Engineer: The target is a bacterial VanZ-like domain-containing protein: MSEDKLLFSINYWLPVFFWMGVIFYLSGQPDLSSGLPHFYDWVLRKAAHITEYFILTFLLARALSRNFNPKKALLLSAIIALTYAFSDEYHQTFIYGRLGSIKDIGIDGIGIISAIYYRKDAK

The starting minibinder is: PKLSDYTPAEIIAKLMNGDLTKKQSKEFLKIAVTAMLDALEAMLKAMMKNPNLSEEDKATLVAAGKFIDALRAEVEELLAEDQ

In silico complex, binder last:
Amino acid sequence: MSEDKLLFSINYWLPVFFWMGVIFYLSGQPDLSSGLPHFYDWVLRKAAHITEYFILTFLLARALSRNFNPKKALLLSAIIALTYAFSDEYHQTFIYGRLGSIKDIGIDGIGIISAIYYRKDAK
Amino acid sequence: PKLSDYTPAEIIAKLMNGDLTKKQSKEFLKIAVTAMLDALEAMLKAMMKNPNLSEEDKATLVAAGKFIDALRAEVEELLAEDQ
């Protein structure tokens, strides 16, 4: 394996793994509160979820474009991001015994779908 | 050579380095997507068994299941028409 291939692999995939770590860390915080009234706190939390998964889907599609055409890369990135969202909820359900954030899977899906529509035609 | 001829670590390294052939990339997509969709369904079914689910949570999980079904159909279509 050439040094150039290794460097490109790091450049494309390190942001993906870093961002996945950020999402995991934030989901591990039981009740992040902004200190704002409940409505604004709720809005900020949902916006964070949409943004988190929008960015993850984008980074995955960028990294996967080295092996896949844009349509396949986007589809695979969406499925990986969705799997990550479900695994995070499954982990919380297993540990905490409740689905207090189950609606976040739906919100995460909005982020993923938004990333799909943001990208240009896959022709 | 087939992807089954490599260890999982070797396959991941090839993916990350962009070293998969066109044939291997198609093989990877089929295997990986099928496995992930199966895992998603398994996690969904496990979450549905929680007796403490609200009706709202159940509705969310049902909608997620329909979304997964739609993704599986899209993947099957894509793989069938790639050649």
């Amino acid at each position: 394996m050439s040094e150039d291939k290794l460097l490109f692999s790091i450049n494309y995939w390190l942001p993906v793994f870093f961002w996945m770590g950020v999402i995991f860390y934030l989901s591990g915080q039981p009740d992040l509160s902004s200190g704002l009234p409940h409505f604004y706190d709720w809005v900020l939390r949902k916006a964070a979820h949409i943004t988190e998964y929008f960015i993850l889907t984008f980074l995955l599609a960028r990294a996967l474009s080295r092996n896949f055409n844009p349509k396949k890369a986007l589809l695979l990135s969406a499925i990986i991001a969705l799997t990550y969202a479900f695994s995070d909820e499954y982990h919380q359900t297993f540990i905490y015994g409740r689905l207090g954030s189950i609606k976040d899977i739906g919100i995460d899906g909005i982020g993923i779908i938004s990333a799909i529509y943001y990208r240009k035609d896959a022709k | 050579p087939k992807l089954s001829d490599y260890t999982p670590a070797e396959i991941i390294a090839k993916l990350m380095n962009g070293d998969l052939t066109k044939k291997q990339s198609k093989e990877f997509l089929k295997i990986a997507v099928t496995a992930m969709l199966d895992a998603l369904e398994a996690m969904l079914k496990a979450m549905m068994k929680n007796p403490n689910l609200s009706e709202e949570d159940k509705a969310t999980l049902v909608a997620a299941g329909k979304f997964i079904d739609a993704l599986r159909a899209e993947v099957e279509e894509l793989l069938a028409e790639d050649q």

Analyst: The structures and binding effects here, however plausible, are predictions rather than measurements.

Engineer: Binder Leu40, in helix 2, rests against target Leu82, Thr83 and Phe86. What does Leu40 to Ser do?

Analyst: It is predicted to be neutral, so the start remains the running best. Serine loses target Leu82 but keeps Phe86 and hydrogen-bonds to Thr83, which may repay the lost hydrophobic contact.

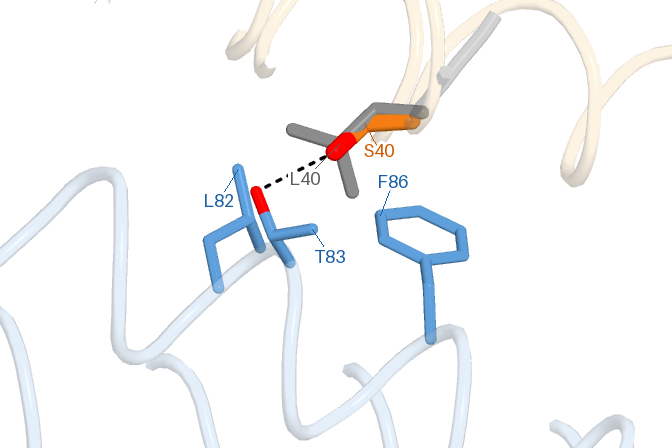
Binder Leu40 to Ser, with the old side chain gray, the new one orange, and target Leu82, Thr83 and Phe86 blue. Only one of the repeated predictions is pictured each time, with dashes for its possible hydrogen bonds; the text goes by what most predictions agree on, which may be fewer bonds.

Engineer: Binder Leu20, in a loop, leans on target Asn67. What about Leu20 to Ser?

Analyst: That variant is far less likely to bind, by the model, and is dropped. No reliable placement on the target emerges. Perhaps leucine's bulk holds the loop in shape.

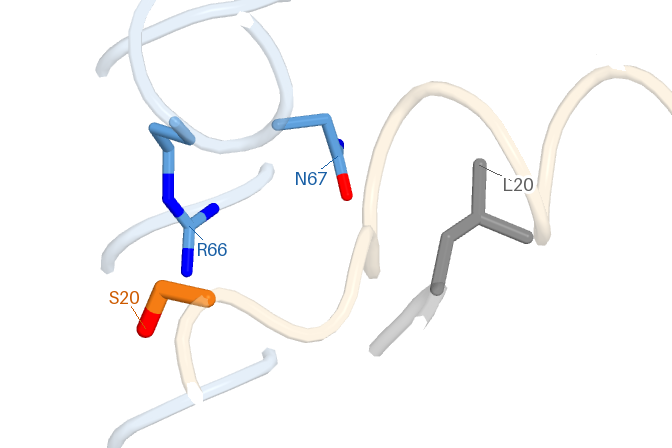
Binder Leu20 to Ser, overlaid on the earlier pose beside target Arg66 and Asn67.

Engineer: And Leu40 to His with Asp57 to Lys? Leu40 meets the target's Phe86 patch, and Asp57, in helix 3, touches target Ile102.

Analyst: The predicted effect is strongly negative, so neither stays. The binding geometry is uncertain. Histidine may fit poorly, or lysine may repel target Lys103, but their effects can't be separated.

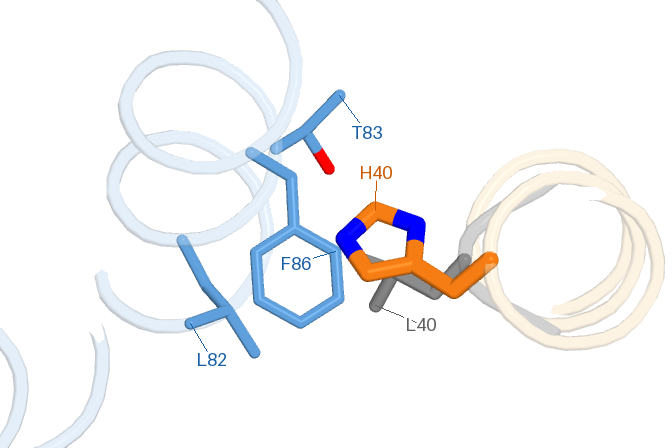
Binder Leu40 to His, with target Leu82, Thr83 and Phe86.

Engineer: Suppose Leu40 to Ser, at that same patch, comes with Met48 to Glu, at a helix 2 position lacking stable target contact.

Analyst: Predicted binding is about level, and the pair is set aside. Ser40 again bonds to target Thr83, while Glu48 finds no lasting partner, which may be why its charge is tolerated.

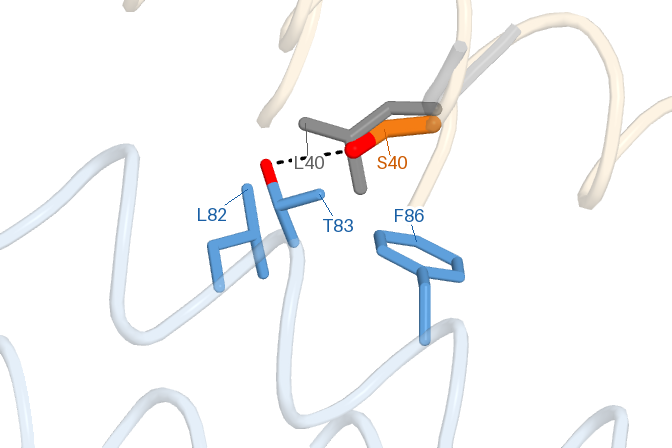
Binder Leu40 to Ser, beside target Leu82, Thr83 and Phe86.

Engineer: In helix 1, binder Lys14 grazes target Asn67. How does Lys14 to Tyr fare?

Analyst: It is about as likely to bind, by the model, and isn't kept. Tyrosine also only skims Asn67, suggesting a peripheral position.

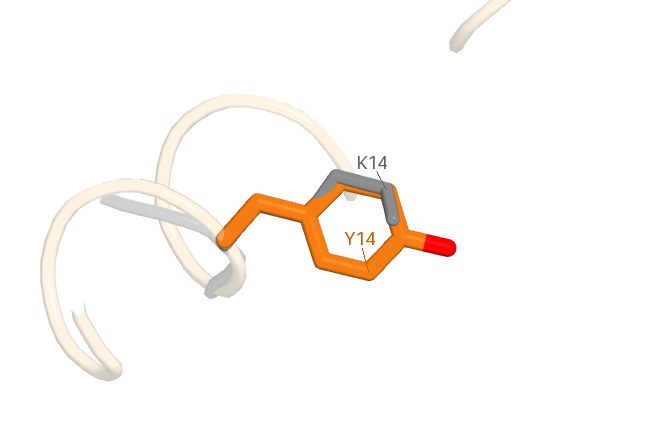
Binder Lys14 to Tyr, with no target residue near enough to draw.

Engineer: Binder Leu53 lies in a loop against target Leu99. What about Leu53 to Ala?

Analyst: The predicted effect is neutral, so leucine stays. Alanine hardly reaches Leu99, but binder Asp57 picks up that contact, possibly compensating.

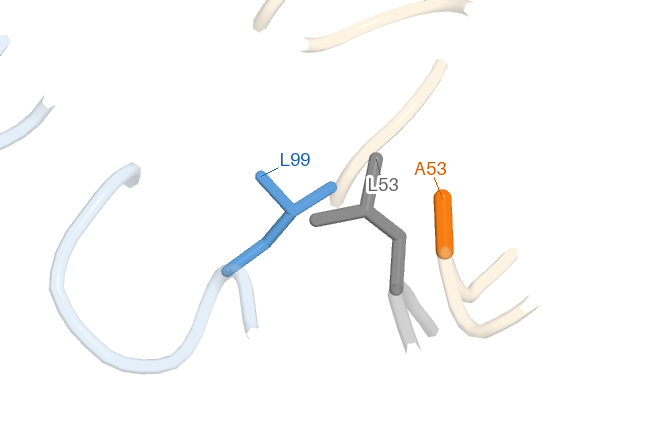
Binder Leu53 to Ala, with target Leu99.

Engineer: Binder Asn17, in helix 1, touches target Met1 and hydrogen-bonds to Ser9 and, through its backbone, Arg66. What does Asn17 to Ser change?

Analyst: Little in predicted binding, so it isn't adopted. Serine contacts target Lys5 and makes a backbone hydrogen bond to Ser9, apparently an even trade.

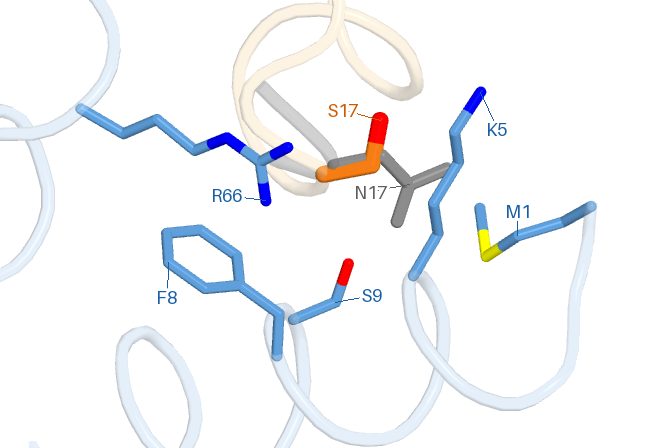
Binder Asn17 to Ser, among target Met1, Lys5, Ser9 and Arg66.

Engineer: And Met36 to Ser in helix 2, where methionine covers target Ile79 and Ile80?

Analyst: The swap is predicted to be neutral, and methionine remains. Serine only brushes target Ile79 and Thr83. Binder Phe28 and Leu29 gain hydrophobic contacts, which might offset the loss.

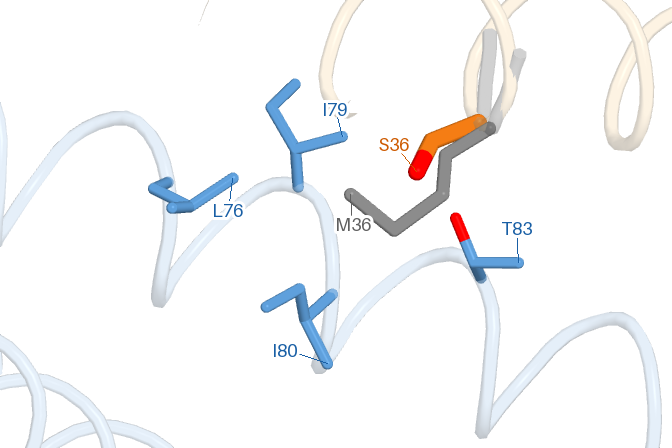
Binder Met36 to Ser, with target Leu76, Ile79, Ile80 and Thr83.

Engineer: Take Leu20 to Glu, Glu56 to Asp and Leu61 to Ala together. Leu20 touches target Asn67, while in helix 3, Glu56 forms a salt bridge with target Lys103 and Leu61 meets target Ile102.

Analyst: This variant is predicted to bind more weakly and is discarded. Its contacts can't be read reliably. Losing Leu20 is a plausible cause, given the serine result there, but nothing isolates it here.

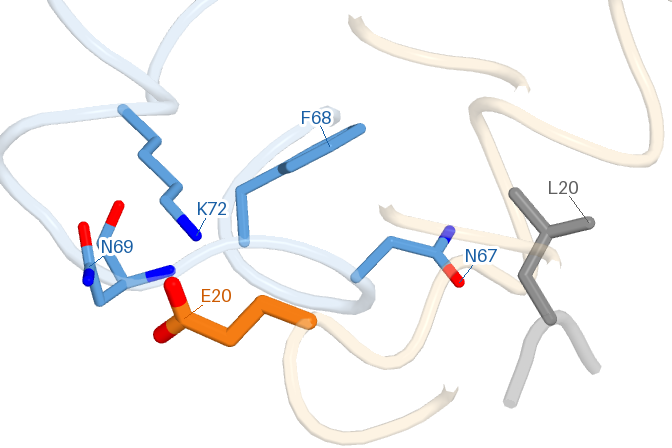
Binder Leu20 to Glu, overlaid on the earlier pose near target Asn67, Phe68, Asn69 and Lys72.

Engineer: Back at binder Asn17, with its target partners Met1, Ser9 and Arg66, what about Asn17 to Val?

Analyst: The model finds it about equally likely to bind, so asparagine stays. Valine gives up the hydrogen bonds and rests against target Met1 and Lys5, suggesting those bonds are dispensable.

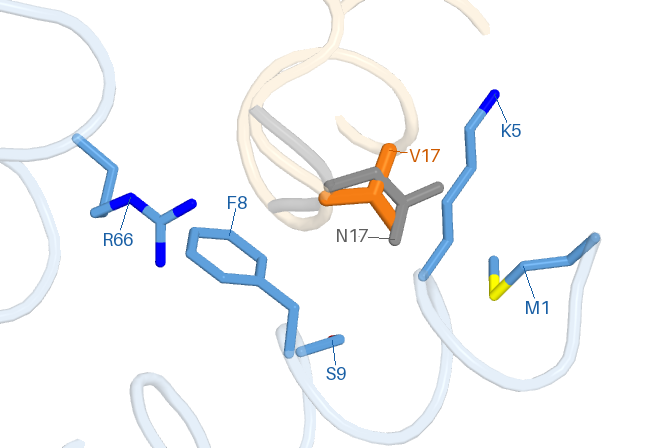
Binder Asn17 to Val, among target Met1, Lys5, Ser9 and Arg66.

Engineer: In helix 3, binder Ala64 scarcely reaches target Phe86, and Val75 contacts target Leu75. What of Ala64 to Leu with Val75 to Met?

Analyst: The pair is predicted to bind more tightly and becomes the running best. Leu64 reaches target Ile105, Met75 keeps the Leu75 contact, and binder Phe67 gains target Ile112. Longer nonpolar side chains probably fill this hydrophobic face better, though neither swap can be credited alone.

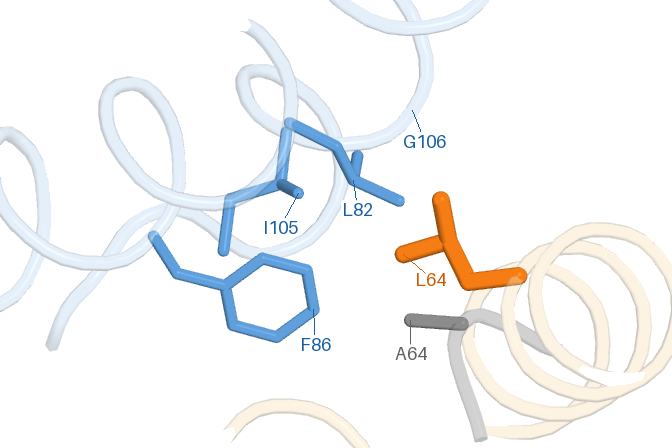
Binder Ala64 to Leu, with target Leu82, Phe86, Ile105 and Gly106.

Engineer: What about Ser25 to Arg with Leu61 to Asn? Ser25, in helix 2, hydrogen-bonds to target Asn67's backbone and touches Phe68, while Leu61 sits against target Ile102.

Analyst: Together they are predicted to be neutral, and neither carries forward. Arginine preserves the hydrogen bond and asparagine still meets Ile102, so the replacements seem to do similar jobs.

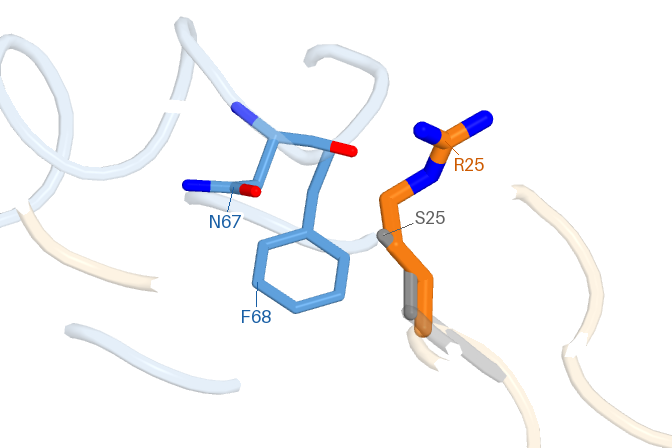
Binder Ser25 to Arg, with target Asn67 and Phe68.

Engineer: Binder Leu53 now grazes target Ile102, and Leu64 contacts target Ile105. How do Leu53 to Phe and Leu64 to Tyr do?

Analyst: Predicted binding hardly moves, so both leucines stay. Phe53 settles on Ile102. Tyr64 lies against target Phe86, Ile105 and Gly106 and hydrogen-bonds to the backbones of Ile102 and Gly106. However, binder Phe67 loses target Ile112 and Ile113, perhaps cancelling the gains.

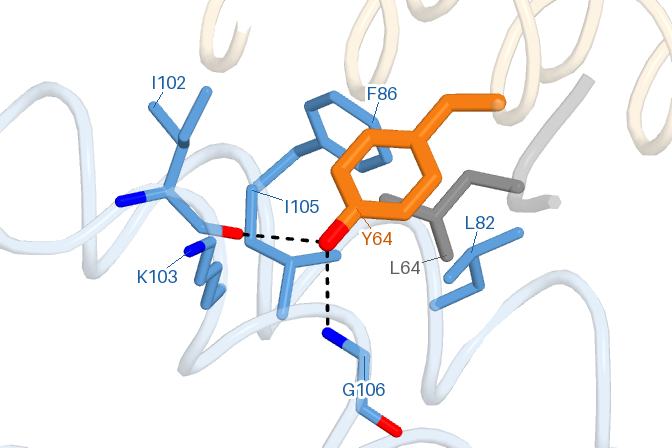
Binder Leu64 to Tyr, with target Phe86, Ile102, Ile105 and Gly106.

Engineer: Binder Val33, in helix 2, presses on target Ile79. What happens with Val33 to Gly?

Analyst: The predicted effect is positive, making this the running best. Glycine only skims Ile79, while binder Leu15 gains target Trp13, binder Leu64 gains target Gly106, and some other contacts disappear. Removing bulk might let the helices seat differently, but glycine usually destabilizes helices, and the contacts don't clearly explain the result.

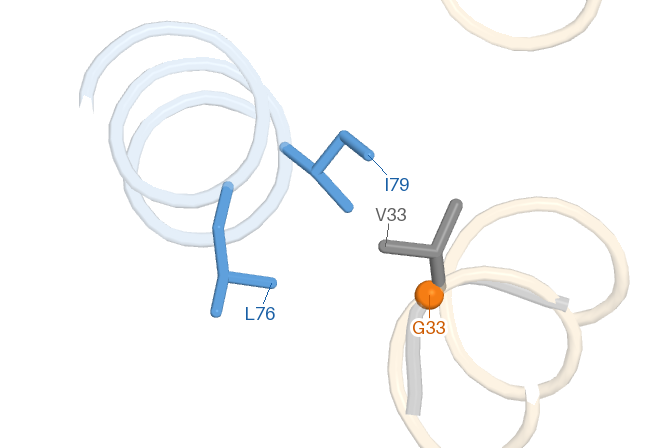
Binder Val33 to Gly, with target Leu76 and Ile79.

Engineer: And Leu61 to Ala alone, where leucine meets target Ile102?

Analyst: It is predicted to bind about as tightly and isn't taken up. Alanine still touches Ile102, and binder Met47 and Leu53 join it there, so a large side chain seems unnecessary.

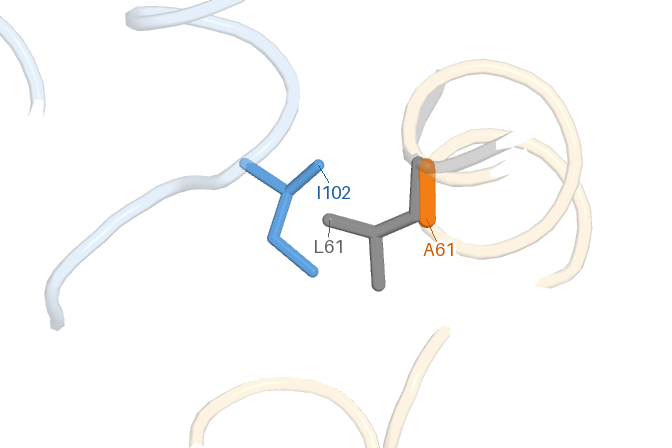
Binder Leu61 to Ala, with target Ile102.

Engineer: Consider Lys26 to Asn, Leu40 to Ser and Leu61 to Ala. Lys26, in helix 2, has no consistent target partner. Leu40 contacts target Leu82, Thr83 and Phe86, and Leu61 contacts target Ile102.

Analyst: The combination is predicted to be beneficial, and all three enter the running best. Asn26 hydrogen-bonds to target Lys72, Ser40 bonds to Thr83 while keeping Phe86, and Ala61 just brushes Ile102. Replacing a positive charge near Lys72 with a hydrogen-bond acceptor may help. The other swaps look neutral alone, but in earlier backgrounds, so Asn26's role remains an inference.

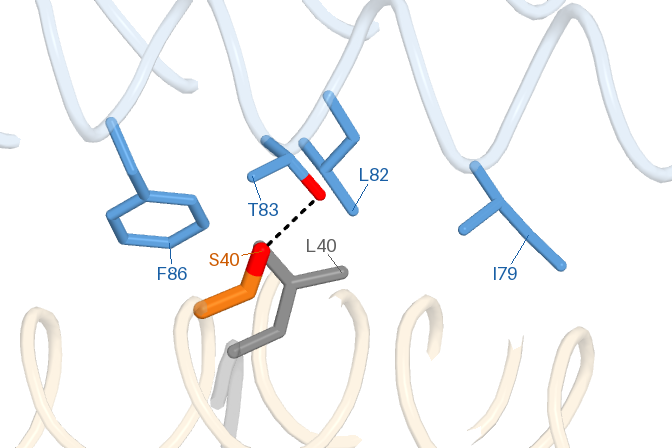
Binder Leu40 to Ser, with target Ile79, Leu82, Thr83 and Phe86.

Engineer: What about Lys14 to Arg, Met16 to Phe and Ser25 to Ala? Lys14 grazes target Asn67. Met16, in helix 1, lies against target Trp13 and Phe17, with backbone hydrogen bonds to Ser9 and Arg66. Ser25 bonds to target Asn67 and touches Phe68.

Analyst: The predicted effect is neutral, leaving the running best unchanged. Arg14 stays peripheral. Phe16 trades target Phe17 for Ser9 and Ile10, keeps its backbone bonds and adds one to Trp13. Ala25 retains Phe68 but loses its hydrogen bond. Gains and losses may balance.

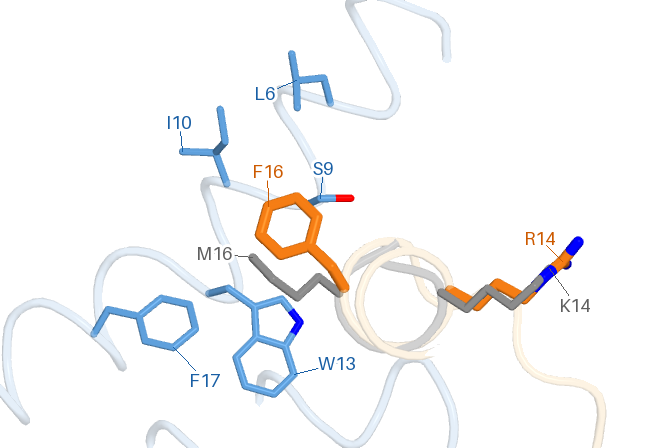
Binder Met16 to Phe and Lys14 to Arg, with target Ser9, Ile10, Trp13 and Phe17.

Engineer: Which design is best overall?

Analyst: The one carrying Lys26 to Asn, Val33 to Gly, Leu40 to Ser, Leu61 to Ala, Ala64 to Leu and Val75 to Met. By the model, it is far more likely to bind than the start, with a confidently predicted interface: PKLSDYTPAEIIAKLMNGDLTKKQSNEFLKIAGTAMLDASEAMLKAMMKNPNLSEEDKATAVALGKFIDALRAEMEELLAEDQ

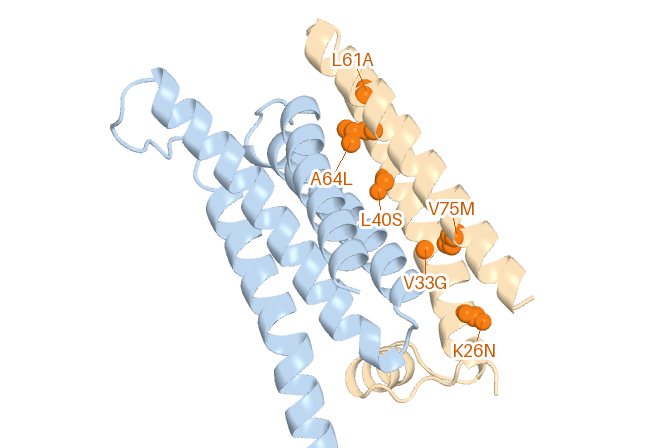
The final complex, with the target pale blue, the binder pale orange and side chains that differ from the start as orange spheres.

Engineer: What does this target want from a binder?

Analyst: The predictions favor a broad nonpolar face. Binder Leu15 and Met16 cover target Trp13, Phe28 and Leu29 meet target Leu76, and Met43, Leu44, Leu64 and Ile68 surround target Phe86. Leu64 and Met75 are favored as a pair over smaller residues, while glycine is preferred to valine at 33.

They also favor polar partners along that face: binder Asn26 and Asp82 for target Lys72, Ser40 for target Thr83, and Asp19 for target Lys5. Binder positions 14, 17, 25, 53 and 61 appear tolerant, and extra aromatic bulk brings no predicted gain. Keep leucine at 20, avoiding serine and probably glutamate there, and avoid combining His40 with Lys57.